Biochemist: The target is a muconolactone isomerase domain-containing protein from Bacteroidota.

Target sequence: MNQFMVEILLPTYMSDALFAYLPQQQRVVNKLFKQGIICSYSFALNRSKIWIVFNCACKSDVADFVEQFPIAAYTDYTISELAFSEQLDYAISTMSLN

Starting nanobody, numbered sequentially: QVQLVESGGRLVQTGGSLRLSCAASGDTSGIISMGWFRQAPGKEREFVAAIILKNDNTYYADSVAGRFTISRDNAKNTVALQMNSLKPEDTAIYYCAADVRLGRREVIQYWGQGTQVTVSS

The predicted pose of the binder on its target:
């Protein structure tokens, strides 16, 4: 298994329909987390971009997942293979941080 | 430009069914989704249902899931909303909407004029 960073570009203006798809997008993301297919999912505050780290065998598998996202028709994306990716293992809300 | 024309709104009784239709015309080549929103008096317009034209995946508001079905109708760029088990709280003006992709990061939304659905007790 290899790691891939996906950068997804969202439209400059988020339509009412695209906004309404976000809960379903989150449900799909939660499933992929449970399956270990992704290990991070970040959404820019200005809603312009999403970043995802995938654990997959190849780029074509990553593309297949991205193309099935509820938001896929609204977006472009790029895929970069990673040498490594490191993340904090637990949620901020369960820890005291300095 | 895209023009959207809704039809099918009328008065129905609680528990009844109704089918709305929406046809898109004009420059339809960039339409990526079509759907329905509704607005009751004194309330904000809310999402009801949508279909993605590339793959026919459908999405529903929680308040209508299981009762309403969005589908493509008999003609290209035509969608229908089958509304079953109607309740008085479904009373609203129902608007057809289409999202059109013009470029890499440009999506615009077109609206129909709306069709009134009234569900009596």
């Amino acid at each position: 298994m290899n790691q891939f960073m996906v950068e997804i570009l969202l439209p400059t203006y988020m339509s009412d329909a695209l906004f309404a798809y976000l809960p379903q997008q989150q449900r799909v993301v939660n499933k992929l987390f449970k399956q270990g297919i992704i290990c991070s999912y970040s959404f820019a505050l200005n809603r312009s971009k999403i970043w995802i780290v995938f654990n997959c065998a190849c780029k074509s598998d990553v593309a297949d997942f991205v193309e099935q996202f509820p938001i896929a028709a609204y977006t472009d994306y790029t895929i970069s293979e990673l040498a490594f990716s490191e993340q904090l293992d637990y949620a901020i809300s369960t820890m005291s941080l300095n | 430009q895209v023009q959207l024309v809704e039809s099918g709104g009328r008065l129905v009784q609680t528990g009844g069914s109704l089918r709305l239709s929406c046809a898109a015309s004009g420059d339809t080549s960039g339409i990526i989704s079509m759907g329905w929103f509704r607005q009751a008096p004194g309330k904000e317009r809310e999402f009801v249902a949508a279909i993605i034209l590339k793959n026919d995946n459908t999405y529903y508001a929680d308040s209508v899931a299981g009762r309403f079905t969005i589908s493509r109708d008999n003609a290209k760029n035509t969608v229908a909303l089958q509304m079953n088990s109607l309740k008085p709280e479904d009373t609203a003006i129902y608007y057809c909407a289409a999202d059109v992709r013009l470029g890499r990061r440009e999506v615009i939304q077109y609206w129909g004029q709306g069709t009134q659905v009234t569900v009596s007790s």

Structural biologist: All the structures and binding effects here come from computation, not measurement.

Biochemist: Will R104P in CDR3 let the binder engage the target more strongly?

Structural biologist: No, about as strongly, by prediction. The binder's Arg104 forms a salt bridge with target Asp76, whereas proline only grazes that residue, so the charge pair seems dispensable. The starting design remains the reference, our best so far.

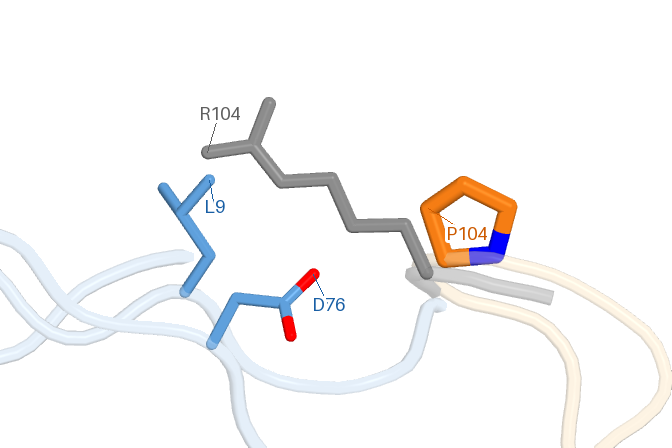
R104P beside target Leu9 and Asp76, with the old side chain gray, the new one orange and target residues blue. Only one of the repeated predictions is pictured each time, with dashes for its possible hydrogen bonds; the text follows the consensus of the predictions, so the two can differ.

Biochemist: In which direction does I32V+R101F+R104N+V107M push binding?

Structural biologist: Steeply downward, in the model. In CDR1, Val32 keeps target Tyr74 but loses Ala73. In CDR3, Phe101 lies against target Tyr74, Thr75 and Asp76, without arginine's salt bridge or its hydrogen bonds to the Ala73 and Thr75 backbone. Asn104 trades its predecessor's salt bridge for a backbone hydrogen bond, and Met107 exchanges target Pro11 for Ser15. Losing polar anchors may hurt, but no single substitution can be blamed.

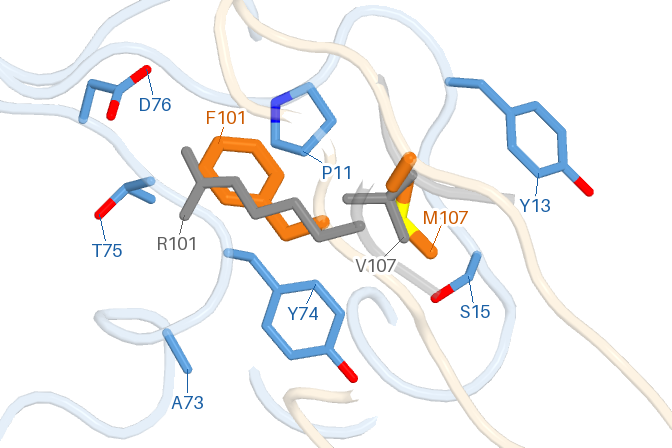
R101F and V107M with target Pro11, Ser15 and Ala73 through Asp76.

Biochemist: Would the I32P+Y59R+R101H+R105T variant outcompete the reference for the target?

Structural biologist: No, it would plausibly lose badly, and the prediction finds no dependable placement for it. In the reference, CDR2's Tyr59 rests against target Tyr21, Gln24 and Pro70, while CDR3's Arg105 hydrogen-bonds to the backbone of target Leu10 and Thr12. With Ile32 and Arg101 also replaced, several parts of the interface change together.

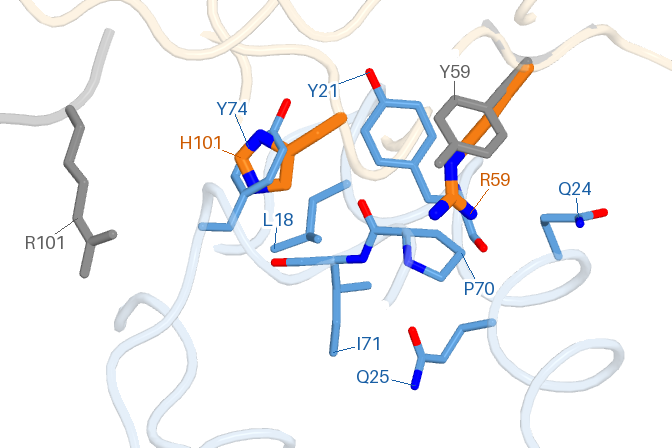
R101H and Y59R overlaid on the earlier pose, near target Tyr21, Gln24, Pro70 and Tyr74.

Biochemist: Will I32W alone give a stronger grip?

Structural biologist: No, the predicted grip is far weaker. The binder's Ile32 nestles against Ala73 and Tyr74 in a target helix, and with tryptophan the complex cannot be modelled reliably. I infer that the large, rigid ring does not fit there.

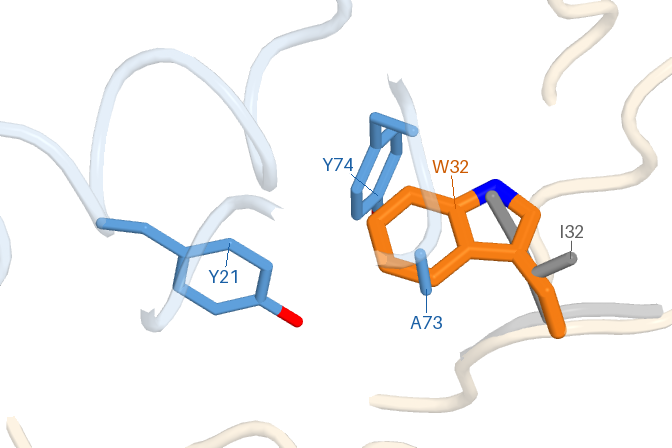
I32W overlaid on the earlier pose, beside target Tyr21, Ala73 and Tyr74.

Biochemist: Which way does I32W+R101Y+V107I+Q109T move binding?

Structural biologist: Sharply downward, as computed, with no trustworthy arrangement to inspect. The variant removes Arg101's charge and alters CDR3's Val107 and Gln109, which normally meet target Pro11, Tyr74 and Ser15. Since I32W is so damaging alone, we learn only that the other substitutions do not rescue it.

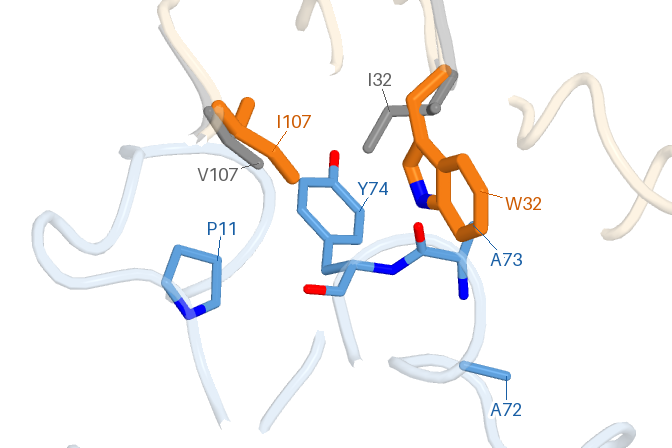
V107I and I32W overlaid on the earlier pose, with target Pro11, Ala73 and Tyr74.

Biochemist: Would V107I by itself outcompete the reference?

Structural biologist: Plausibly not; the predictions look evenly matched. Like valine, isoleucine sits against the rings of target Pro11 and Tyr74, and the binder's Arg105 gains a contact with target Leu9. Either branched hydrophobic side chain apparently suits this spot. We keep valine.

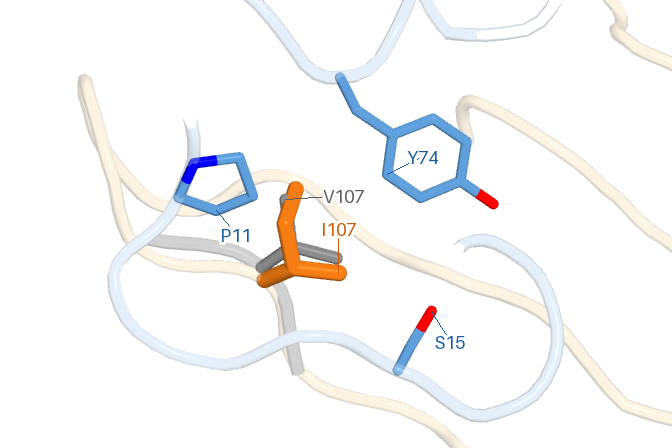
V107I among target Pro11, Ser15 and Tyr74.

Biochemist: Will D99Q let the binder hold on more strongly?

Structural biologist: No, much less strongly, the model says. Asp99 in CDR3 hydrogen-bonds to target Ser15 and Tyr74 and lies against that tyrosine. The glutamine variant has no well-defined docking position. A short carboxylate is a good acceptor for hydroxyl groups, and a longer, neutral amide probably cannot reproduce its geometry.

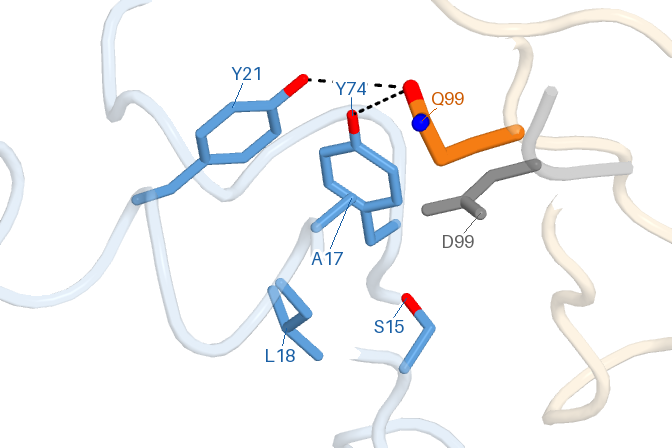
D99Q with target Ser15, Leu18, Tyr21 and Tyr74.

Biochemist: In which direction does I108L push binding?

Structural biologist: Upward, by prediction, so this variant becomes the reference. Neither side chain at this CDR3 position consistently touches the target. Nearby, though, Gln109 gains contact with target Asp16, and Arg105 with target Leu9. Leucine may help the loop settle, but that is an inference, and the Leu9 contact also appears with V107I without benefit.

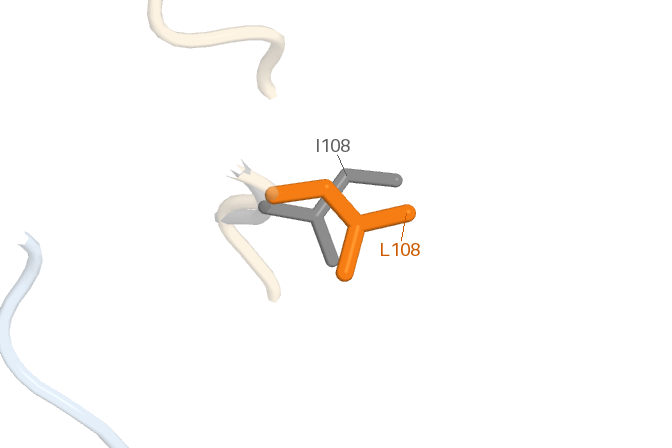
I108L, with no target residue close enough to draw.

Biochemist: Would R104K outcompete this new reference?

Structural biologist: Probably not; they are modelled as about equal. The binder's Arg104 now touches target Leu9 as well as pairing with Asp76. Lysine stays against Asp76 but loses both the salt bridge and Leu9. As with proline, those interactions seem to contribute little. Arginine stays.

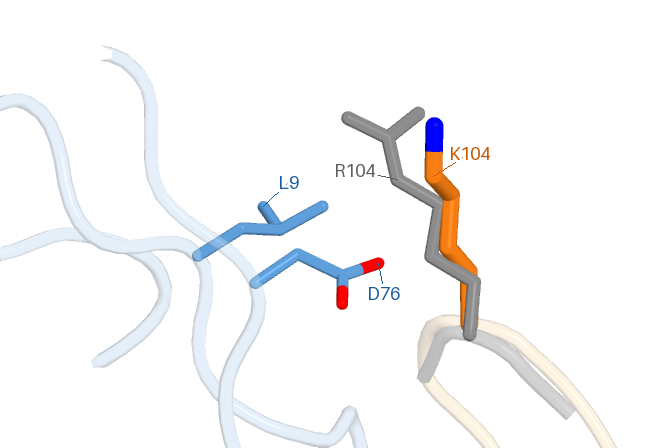
R104K next to target Leu9 and Asp76.

Biochemist: Will D99V make the binder engage more strongly?

Structural biologist: No, predicted binding is far weaker, and the binder's position becomes uncertain. Valine is compact but cannot offer side-chain hydrogen bonds to target Ser15 and Tyr74. Together with the glutamine result, this suggests that neither polarity nor small size is enough to replace Asp99.

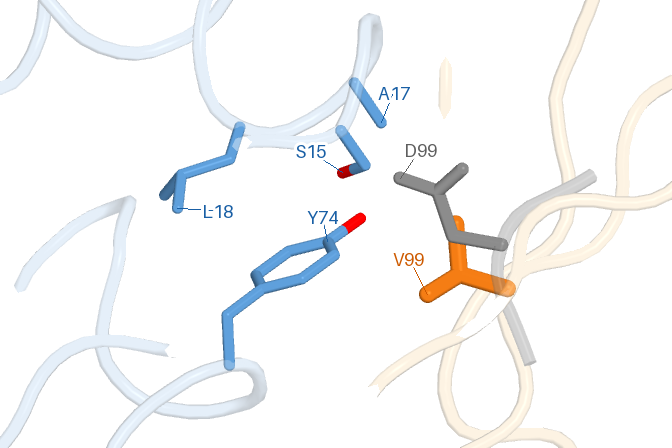
D99V near target Ser15, Ala17, Leu18 and Tyr74.

Biochemist: Where does S33T+D99A+R104E+R105F take binding?

Structural biologist: Far downward in the calculation, which yields no credible complex. In the reference, CDR1's Ser33 hydrogen-bonds to target Tyr21 and Tyr74. This variant enlarges that residue, removes Asp99's carboxylate, puts an acid where Arg104 faces target Asp76, and replaces Arg105. Losing Asp99 might suffice, given the single substitutions there, but the effects cannot be separated.

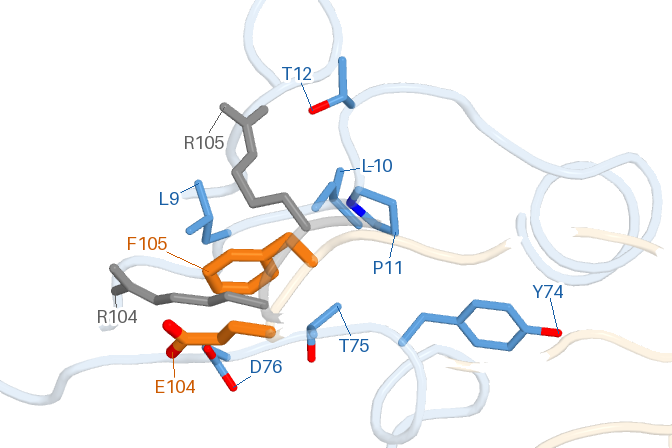
R105F and R104E overlaid on the earlier pose, near target Leu9 through Thr12 and Asp76.

Biochemist: Would Y59G+R104K+R105K+V107R win against the reference?

Structural biologist: No, it is expected to lose heavily, and its orientation is unresolved. R104K is tolerated alone, so suspicion falls on the rest. Gly59 leaves no side chain to meet target Tyr21, Lys105 lacks arginine's hydrogen-bonding geometry for the target backbone, and Arg107 brings charge to the hydrophobic spot by target Pro11 and Tyr74. Any of these could matter.

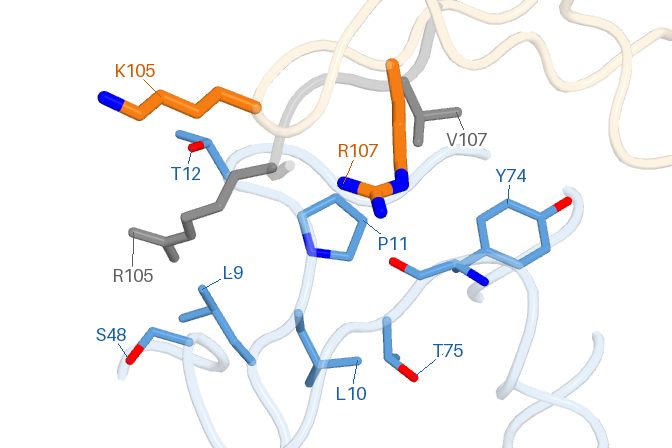
V107R and R105K overlaid on the earlier pose, with target Leu10, Pro11, Thr12 and Tyr74.

Biochemist: Will Q109I strengthen the interaction?

Structural biologist: No, it is predicted to weaken it. The binder's Gln109 lies along target Ser15 and Asp16, hydrogen-bonding to Asp16's side chain and backbone. Isoleucine cannot make those bonds and merely brushes target Ser15 and Ala17, so this site seems to prefer a polar partner. The binder's Arg101 also shifts from target Thr75 to the Tyr74 backbone, and Arg104 leaves target Leu9.

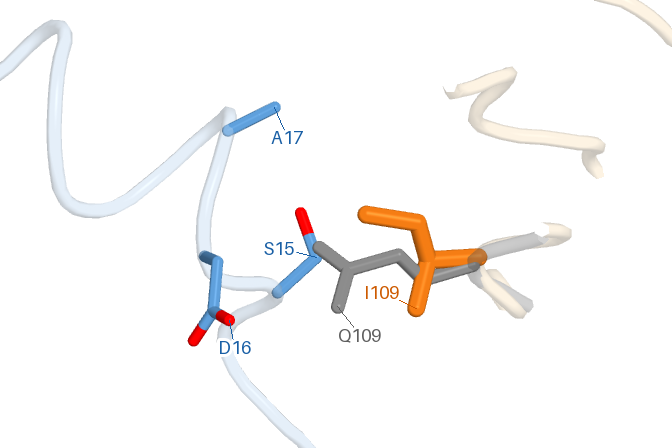
Q109I beside target Ser15, Asp16 and Ala17.

Biochemist: In which direction does S29F+G30N+L108T+Q109E push binding?

Structural biologist: Nowhere; the predicted binding stays put, and so does the reference. Binder positions 29 and 30, in CDR1, and 108 have no lasting contact before or after. Glu109 keeps the hydrogen bond to the target's Asp16 backbone and adds one to Tyr13, but brings like charge close to Asp16. Gains and costs may cancel. Arg101 and Arg104 shift as in Q109I, so those shifts alone probably do not explain that variant's loss.

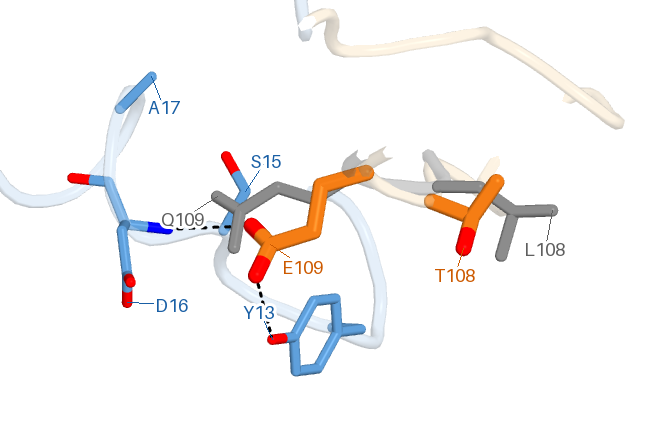
Q109E and L108T with target Tyr13, Ser15, Asp16 and Ala17.

Biochemist: Would the Y59N variant outcompete the reference?

Structural biologist: Yes, by prediction it plausibly would, and it takes over as the reference. Asn59 gives up tyrosine's contact with target Pro70, keeps Tyr21, and hydrogen-bonds to target Gln24 and the Ala20 backbone. The binder's Ala50 and Asn57 gain backbone hydrogen bonds to target Tyr21, and Ile52 reaches target Tyr74. A smaller polar side chain seems to let CDR2 fit more closely, outweighing Arg101's loss of target Thr75 and Arg104's loss of target Leu9.

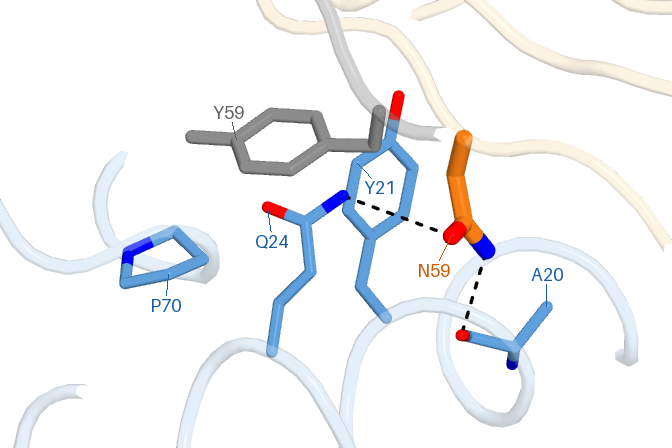
Y59N among target Ala20, Tyr21, Gln24 and Pro70.

Biochemist: Will T58N let the binder engage more strongly?

Structural biologist: No, about as strongly in the model. This CDR2 residue makes a backbone hydrogen bond to target Gln24 as either threonine or asparagine, which likely explains why the side chain matters little. The reference is unchanged.

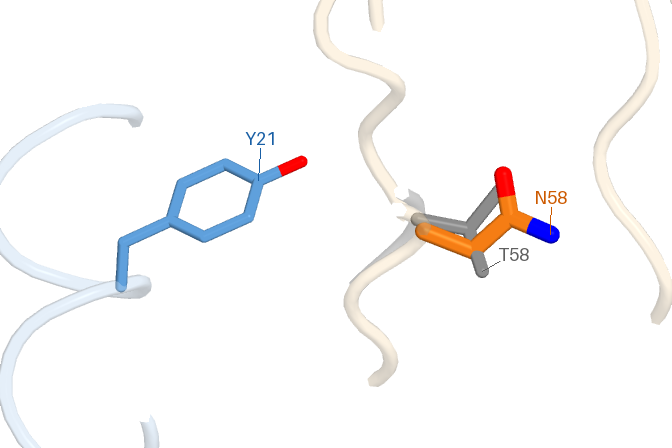
T58N near target Tyr21.

Biochemist: Which way does I31L+S33A+T58N+L102R push binding?

Structural biologist: Upward, as computed, and all these substitutions are kept. Ala33 loses serine's hydrogen bond to target Tyr74 and hardly reaches it, while Asn58 retains its backbone bond. Positions 31 in CDR1 and 102 in CDR3 make no persistent contact either way. The binder's Arg101 returns from the target's Tyr74 backbone to Thr75, Arg104 regains target Leu9, and Ile52 leaves Tyr74. These contacts do not clearly explain the gain. T58N is neutral alone, and the others cannot be credited individually.

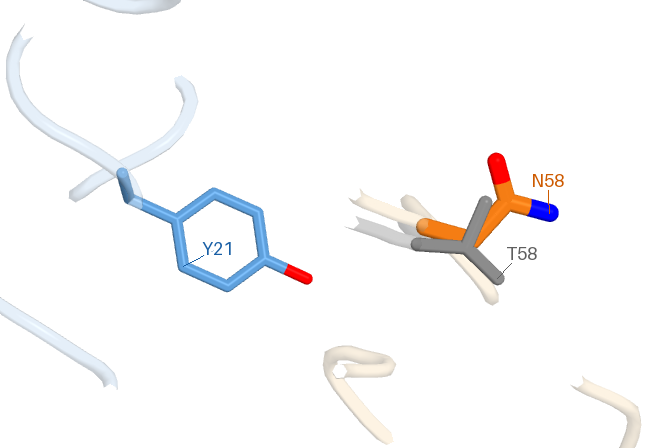
The T58N substitution of this variant, with target Tyr21.

Biochemist: Which design is best overall?

Structural biologist: That last variant, which carries I31L+S33A+T58N+Y59N+L102R+I108L relative to the start. Its predicted binding is far better than the starting design's, and its interface is modelled with confidence.

Final sequence: QVQLVESGGRLVQTGGSLRLSCAASGDTSGLIAMGWFRQAPGKEREFVAAIILKNDNNNYADSVAGRFTISRDNAKNTVALQMNSLKPEDTAIYYCAADVRRGRREVLQYWGQGTQVTVSS

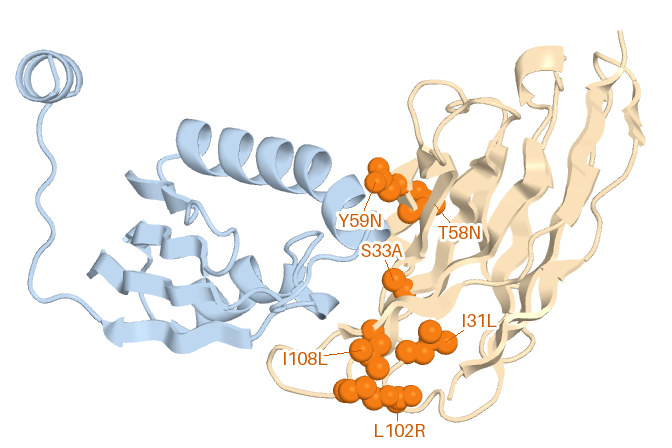
The whole final complex, with the target pale blue, the binder pale orange and side chains that differ from the start as orange spheres.

Biochemist: So what does this target want from a binder?

Structural biologist: The predictions favor a close fit around the target's Tyr74 and Tyr21. At Tyr74, that means aspartate at binder position 99, also bonding to target Ser15, flanked by modest hydrophobic side chains: isoleucine at 32 and valine or isoleucine at 107. At Tyr21, they favor a small polar asparagine at 59, with CDR2 backbone bonds to target Tyr21 and Gln24.

Binder position 109 appears to need a hydrogen-bonding side chain for target Asp16, and leucine beats isoleucine at 108, apparently indirectly. Arg101 and Arg105 grip the target backbone and are prudent to keep, though neither is changed alone. Framework Phe37 and Phe47 cover target Asp16, Ala17 and Ala20, but are untested. Positions 58 and 104 tolerate the single substitutions tried.

The predictions argue against tryptophan at 32, replacing Asp99, putting a hydrophobic residue such as isoleucine at 109, or changing many contacting residues at once.